# Tuning a nanobody against a DUF2147 domain protein

The target is a DUF2147 domain-containing protein from Alphaproteobacteria, and the binder is a nanobody. All structures and effects on binding here are computed, with none measured in the laboratory.

Target sequence: MGRVSKGIAFAVLAIGVATPAVAGDPTGNYQRKNGDKVHVWVAEDKLYCRITEGKKKDFEMCHGMSPQGEAWFGKKMKHPGMPGFMTFNGTVTHDAKSIKIKGCAMGKSMCDSEVWTKLD

Starting nanobody: QVQLVESGGRLVQTGGSLRLSCAASGDTFSIKVMGWFRQAPGKEREFVAAIFLSGGTTYYADSVAGRFTISRDNAKNTVALQMNSLKPEDTAIYYCAAYVLVGFFNFTEYWGQGTQVTVSS

Structure prediction before any mutation:
């Protein structure tokens, strides 16, 4: 007396572990509204940027900004239009076509943003 | 437009003290920062001290820290540089500077004509 069970249906649910989306690599060449060209790159999970063409060629605006969610954050950043003793705290966001840099200096008394357009 | 006029530069002996003053006129409400730079013969102009007019935060070059004090005078639109324990290497033309914000962290710089400070040994 033995029943033979036939028809083992194997439903294998592929449980994919969704990895969190990370910010894309913003590496590239960009142009500021004033016509300056800026190279942006990532090294050791830090964001850097430097003016490559313009009045202040070789000026380094980003000095190893840290990832912060889908953005990059930096303290004590420098800007070519600022006096050398001044700094600002900044946030960089990006998409396929542009970088947006936002920042505040002198506490909250001076905040602004600008957009750099990708050249490639 | 902003005009700056420095005063107070003169000959003093080593170890002496001197107070410089800088008066701003014109569109002074646009000024965010005022400061002092100096230039010795044969050297590049170098930063000395600065003050943020909105919060009073100050910055000093290492070479003058503890000896020089920048302050905003009780009369508005004037900044002063108190220079104590003066040394011969402080001999220079001292320039007042003012910074007006004109865009995303872009400043227009205004300069005075300078005032001579000479420290004798």
């Amino acid at each position: 007396m033995g029943r033979v069970s036939k028809g083992i249906a194997f439903a294998v649910l592929a449980i994919g572990v969704a990895t969190p989306a990370v910010a894309g690599d913003p590496t590239g060449n960009y142009q500021r509204k004033n016509g300056d060209k800026v190279h942006v790159w990532v090294a050791e999970d830090k964001l850097y940027c430097r003016i490559t063409e313009g009045k202040k060629k070789d000026f380094e605006m980003c000095h190893g900004m840290s990832p912060q969610g889908e953005a990059w954050f930096g303290k004590k950043m420098k800007h070519p239009g600022m006096p050398g003793f001044m700094t600002f705290n900044g946030t960089v966001t990006h998409d396929a076509k542009s970088i947006k840099i936002k920042g505040c200096a002198m506490g909250k008394s001076m905040c602004d943003s600008e957009v750099w357009t990708k050249l490639d | 437009q902003v005009q700056l006029v420095e005063s107070g530069g003169r000959l003093v002996q080593t170890g002496g003290s001197l107070r410089l003053s800088c008066a701003a006129s014109g569109d002074t409400f646009s000024i965010k920062v005022m400061g002092w730079f100096r230039q010795a013969p044969g050297k590049e102009r170098e930063f000395v001290a600065a003050i943020f007019l909105s919060g009073g935060t100050t910055y000093y070059a290492d070479s003058v820290a503890g000896r020089f004090t920048i302050s905003r005078d009780n009369a508005k639109n004037t900044v002063a540089l108190q220079m104590n324990s003066l040394k011969p290497e402080d001999t220079a033309i001292y320039y007042c500077a003012a910074y007006v914000l004109v865009g995303f962290f872009n400043f227009t710089e205004y300069w005075g004509q300078g005032t001579q400070v000479t420290v004798s040994s």

Residues are numbered sequentially along each chain, without an antibody numbering scheme. The nanobody's V33 (CDR1), F37 and F47 (framework), A50 and Y59 (CDR2) and Y99 (CDR3) gather around F85 in a target loop. Further along CDR3, F104, F105 and F107 lie against that loop and the neighboring strands, with backbone hydrogen bonds to the target's H79, G81 and M82.

Each trial makes substitutions in the nanobody and compares the result with the parent, the best design so far.

## Trial 1: Y99->R and N106->I

Against the parent, the Y99->R, N106->I variant loses heavily on predicted affinity. Y99 normally rests on the target's P83 and F85, while N106 only grazes its R32, H79 and G81. The variant has no reliable placement, so its contacts cannot be read. A charge beside those nonpolar rings may be costly, but the two changes cannot be separated.

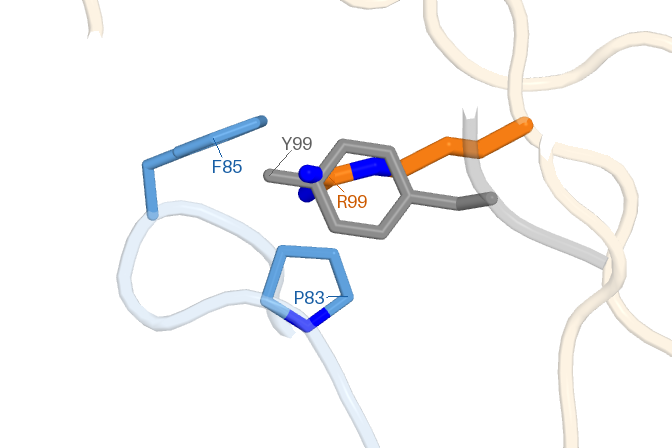
Y99->R near the target's P83 and F85, with the old side chain gray, the new one orange and target residues blue. Only one of the repeated predictions is pictured each time, with dashes for its possible hydrogen bonds; the discussion ignores those that don't recur across predictions.

## Trial 2: L101->P

With L101->P, the nanobody is predicted to bind about as strongly as the parent. Proline keeps leucine's contact with the target's M110, although the nanobody's V33 leaves target M86. This CDR3 position seems to tolerate a shorter, more rigid residue. The parent stays.

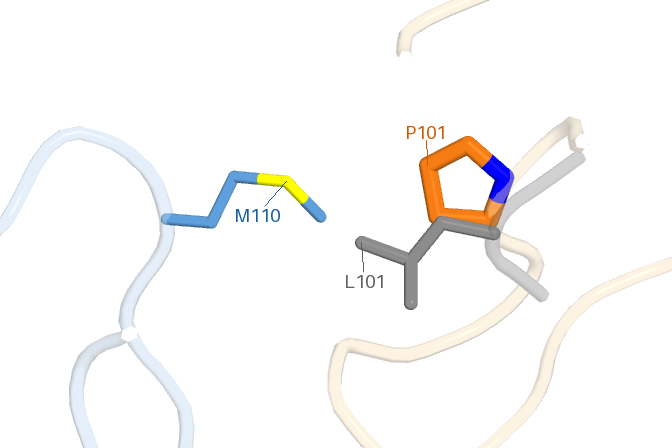
L101->P beside the target's M110.

## Trial 3: A50->L

The thing to know about A50->L is that it weakens the modelled interaction. Leucine still touches the target's F85, but the nanobody's Y59 no longer does. The larger side chain probably crowds a neighbor off the ring, so alanine is kept.

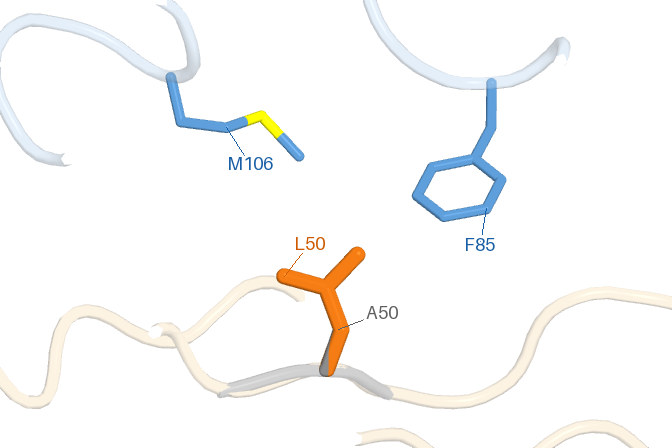
A50->L with the target's F85 and M106, the old binder laid onto the new pose.

## Trial 4: Y99->N

The Y99->N variant falls behind the parent on predicted affinity. Asparagine reaches the target's P83 but not F85, and the nanobody's V33 loses target M86. Since that second loss also comes with the neutral L101->P, the likelier cause is that a short polar amide cannot cover F85 as tyrosine does.

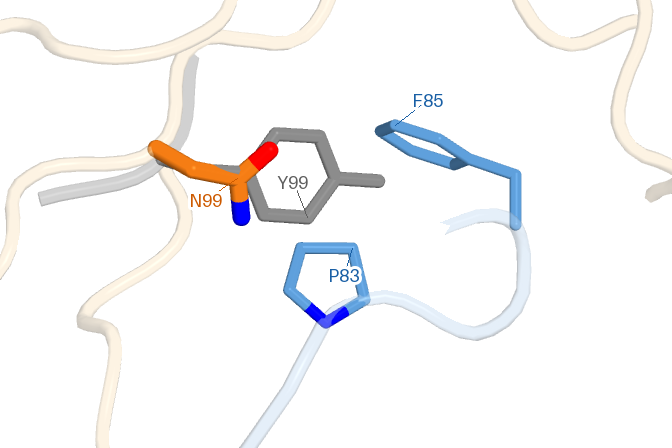
Y99->N with the target's P83 and F85.

## Trial 5: A50->Y and N106->T

Given A50->Y and N106->T, the nanobody is expected to bind about as well as before. Y50 keeps the target's F85 and reaches its M106, and T106 settles against target G81. However, the nanobody's V33 and Y59 both come off F85. Gains and losses may cancel, and neither substitution is kept.

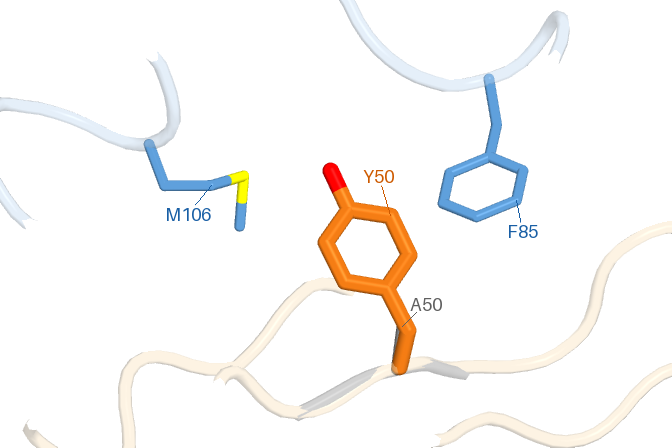
A50->Y with the target's F85 and M106, the old binder laid onto the new pose.

## Trial 6: F105->S and F107->G

Together, F105->S and F107->G greatly weaken the predicted interaction. In the parent, F105 nestles among the target's H79, M82, F88, G103, C104, A105 and M110, while F107 covers its M82, P83, M86 and M110. The variant finds no dependable binding position. Removing both rings probably empties a hydrophobic core, though the share of each is unknown.

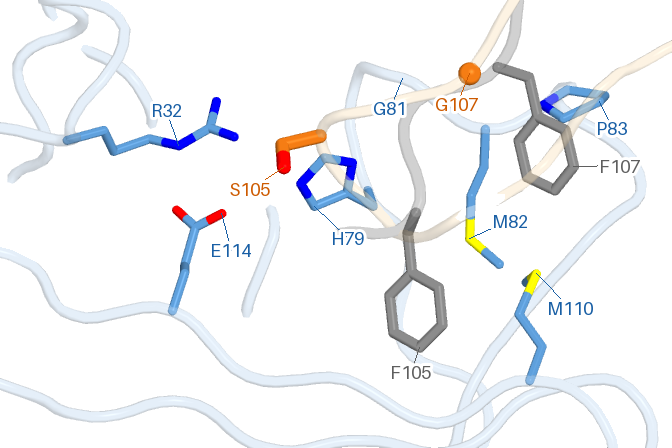
F105->S and F107->G, the variant laid onto the earlier design's pose, with target residues including H79, M82, P83 and M110.

## Trial 7: L101->R

The L101->R variant roughly ties with the parent on predicted affinity. Arginine keeps the target's M110 and forms a salt bridge with its D112. The nanobody's F105 also gains D112, while V33 loses target M86. An exposed ion pair may barely repay the cost of shedding water, and leucine stays for now.

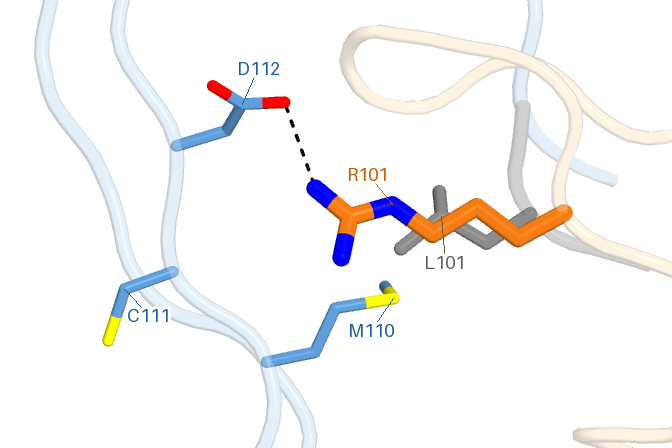
L101->R with the target's M110, C111 and D112.

## Trial 8: T57->V and F105->M

With T57->V and F105->M, the nanobody is predicted to bind more strongly. T57 has no stable contact, whereas valine, with a methyl in place of the hydroxyl, lies against the target's M106. M105 gives up target A105 and M110 but keeps the rest of the pocket and the backbone hydrogen bonds. The nanobody's F104 and N106 gain target G103 and G81, respectively.

The added nonpolar contact, methionine's flexibility or both could be responsible. This variant becomes the parent.

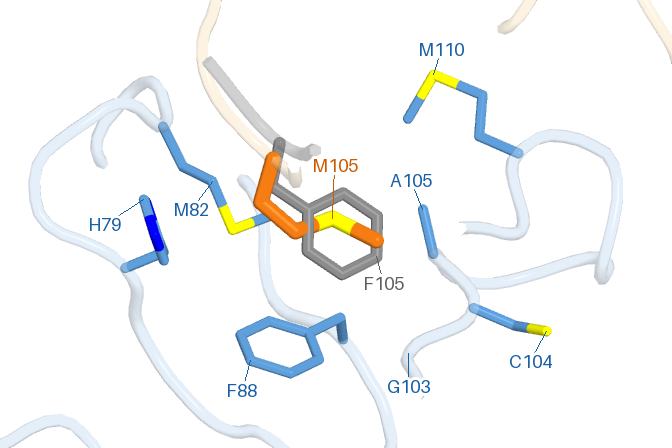
F105->M among target residues including H79, M82, F88 and C104.

## Trial 9: S54->T and F107->H

The pair S54->T and F107->H leaves the modelled interaction about where it was. Position 54 stays peripheral, brushing the target's M106 instead of S109. H107 adds a hydrogen bond to the backbone of target G81 but lets go of M86 and M110. The nanobody's Y59 and L101 pick up M86, while F104 loses target H79, I101 and K102. This looks like an even exchange, and the parent stays.

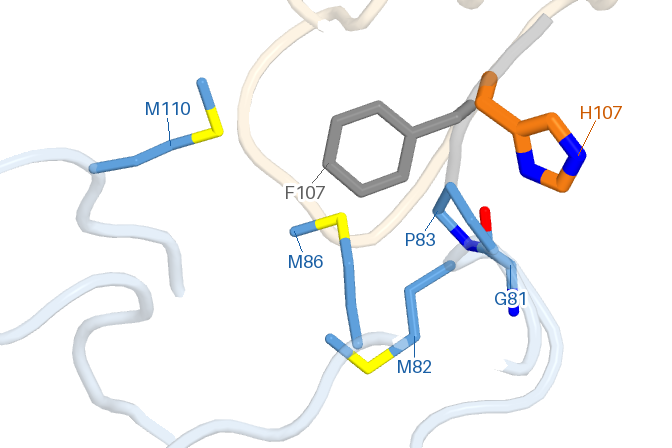
F107->H with the target's G81, M82, P83, M86 and M110.

## Trial 10: V57->S and M105->L

On predicted affinity, the V57->S, M105->L variant draws level with the parent. Serine only skims the target's M106. Leucine keeps target H79, M82 and F88 and the backbone hydrogen bonds, but misses G103 and C104, and the nanobody's F104 loses target K102. The thinner contacts do not explain the tie, though the pocket seems to accept several sizeable hydrophobic residues. Neither change is kept.

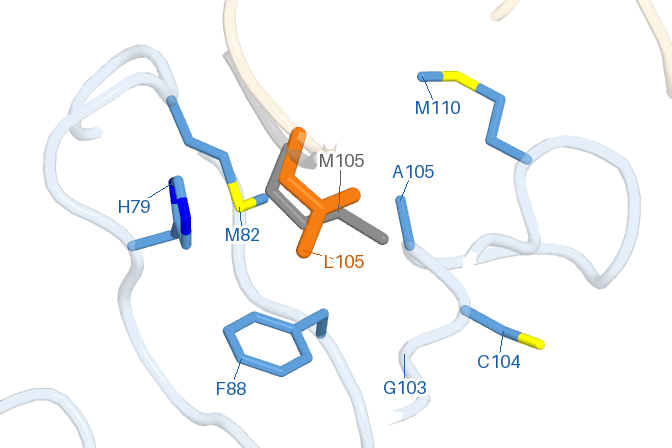
M105->L among target residues including H79, M82, F88, G103 and C104.

## Trial 11: S54->W and N106->Q

Carrying S54->W and N106->Q, the nanobody is expected to bind much as the parent does. Tryptophan, like serine, scarcely meets the target's S109, and glutamine replaces the contact with target G81 by light touches on H79 and G81. Both positions appear to lie at the rim, where extra size finds little to hold. The parent stays.

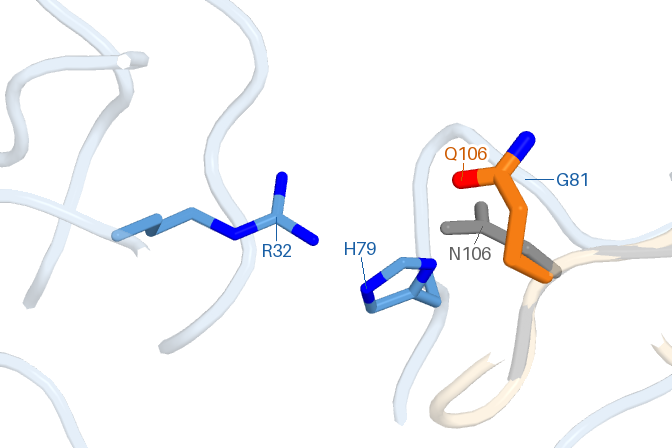
N106->Q near the target's R32, H79 and G81.

## Trial 12: A50->W

A50->W weakens the computed interaction. Tryptophan touches the target's F85 and M106, and the nanobody's F52 gains target S109. But F47 comes off F85, and F52 off target M86. As with leucine and tyrosine, bulk here appears to displace neighbors from F85, so alanine remains.

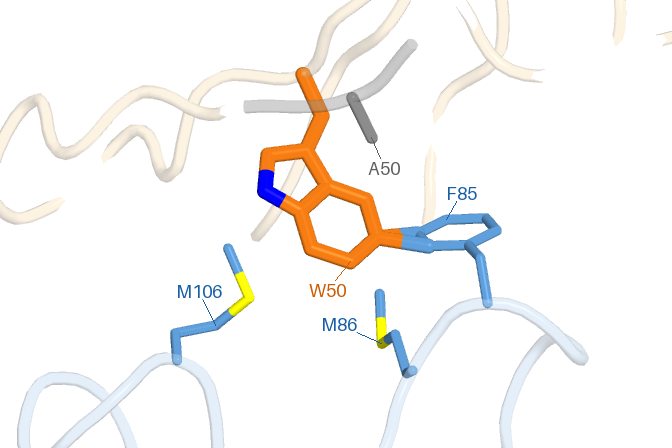
A50->W with the target's F85, M86 and M106.

## Trial 13: L101->K

Against the parent, the L101->K variant wins on predicted affinity. In this parent L101 has no lasting contact, whereas lysine lies against the target's D112 and forms a salt bridge. The gain comes although F104 loses target G103, F107 loses target M82, and M105 loses its backbone hydrogen bond to target H79.

Arginine makes the same bridge for only a tie, but in a parent whose leucine touches target M110. The bridge may pay off when it replaces an idle residue, or lysine may simply fit better. K101 is carried forward.

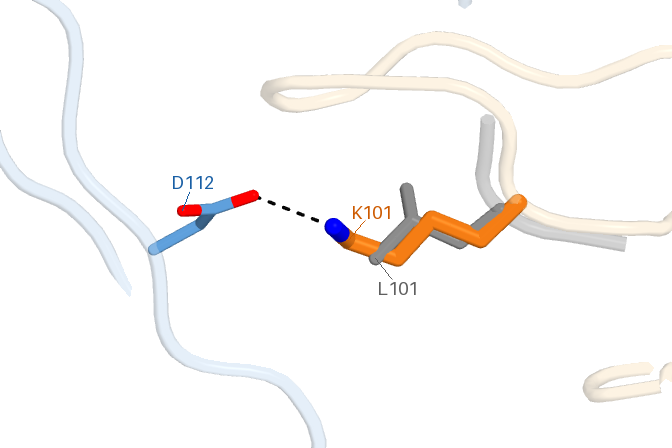
L101->K beside the target's D112.

## Trial 14: G55->S and N106->D

With G55->S and N106->D, the nanobody is predicted to bind more tightly. Serine, like glycine, just brushes the target's S109, and D106 trades the contact with target G81 for glancing ones with N34 and G81. The nanobody's F52 gains S109, while V33 loses target F85 and M105 loses target G103. These contacts do not explain the gain, and neither substitution can be singled out. Both enter the parent.

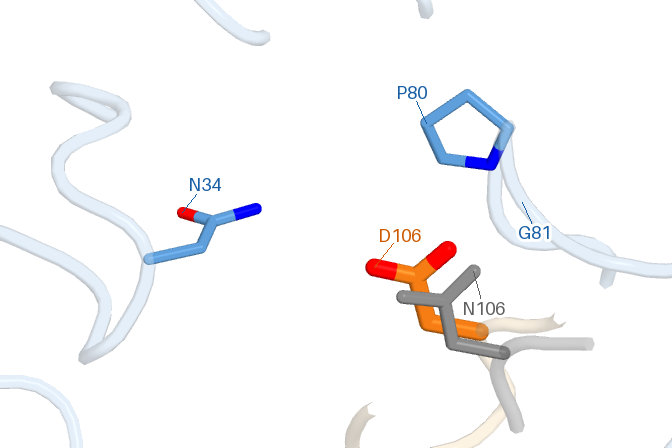
N106->D near the target's N34, P80 and G81.

## Trial 15: V33->W and F104->T

Combining V33->W with F104->T sharply weakens the predicted interaction. W33 turns faint contacts into fuller packing on the target's F85, M86, M106 and M110. But where F104 spans target H79, F88, I101, K102, D112, S113 and E114, threonine holds only S113 and E114. Elsewhere, the nanobody's V57, Y59 and M105 regain contacts, while F52 loses some and K101 stops packing against D112.

Losing the broad phenyl ring is a plausible cause, though crowding by tryptophan cannot be excluded. The parent stays.

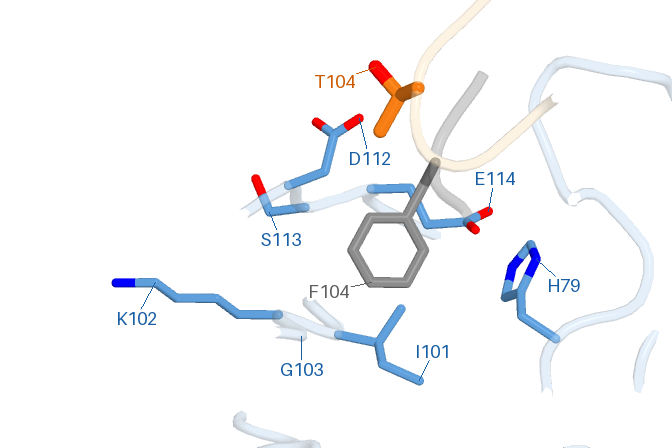
F104->T with target residues including H79, I101, K102, D112, S113 and E114.

## Trial 16: F52->A

The F52->A variant beats the parent on predicted affinity. F52 touches the target's M86, A105, M106, S109 and M110, and alanine retains only M106. In exchange, the nanobody's V33 gains target F85 and M106, and S55 settles onto S109. Removing the ring may let its neighbors seat more closely. The substitution is kept.

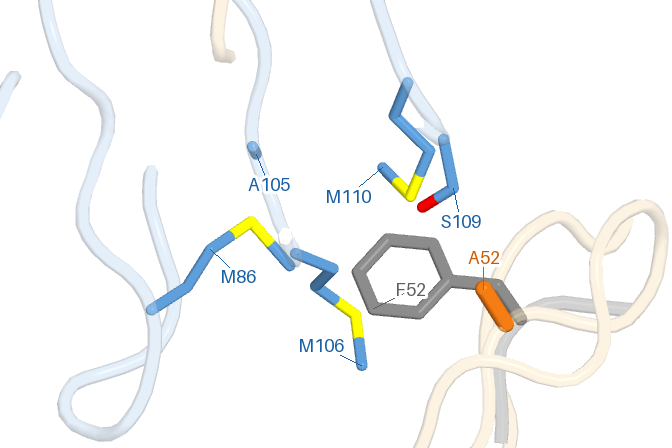
F52->A with the target's M86, A105, M106, S109 and M110.

## The resulting design

The best design carries F52->A, G55->S, T57->V, L101->K, F105->M and N106->D. It is predicted to bind far better than the starting nanobody, with a confidently modelled interface in which S55 hydrogen-bonds to the target's S109.

Final nanobody: QVQLVESGGRLVQTGGSLRLSCAASGDTFSIKVMGWFRQAPGKEREFVAAIALSSGVTYYADSVAGRFTISRDNAKNTVALQMNSLKPEDTAIYYCAAYVKVGFMDFTEYWGQGTQVTVSS

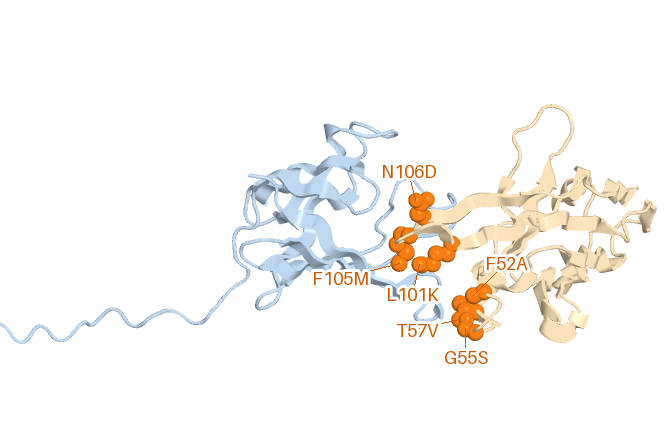
The final complex, target pale blue and binder pale orange, with side chains that differ from the start as orange spheres.

## What this target wants

The predictions favor a largely hydrophobic grip centered on CDR3. The nanobody's F104 lays an aromatic ring across the target's strands, and position 105 suits a sizeable nonpolar residue, such as methionine, against target H79, M82 and F88. F107 covers target P83 and M86, although histidine is tolerated in a paired change. Y99 joins V33, F37, F47, A50 and Y59 around the target's F85.

In CDR2, the predictions favor small side chains at 50 and 52, with valine at 57 meeting target M106. Polar residues suit the edges: lysine at 101 opposite target D112, and serine at 55 with aspartate at 106, supported only as a pair. Position 54 appears permissive.

The changes to avoid are those that crowd position 50, replace Y99 with a short polar residue, or strip the large hydrophobic side chains from 104, 105 and 107, although that last warning rests on paired substitutions.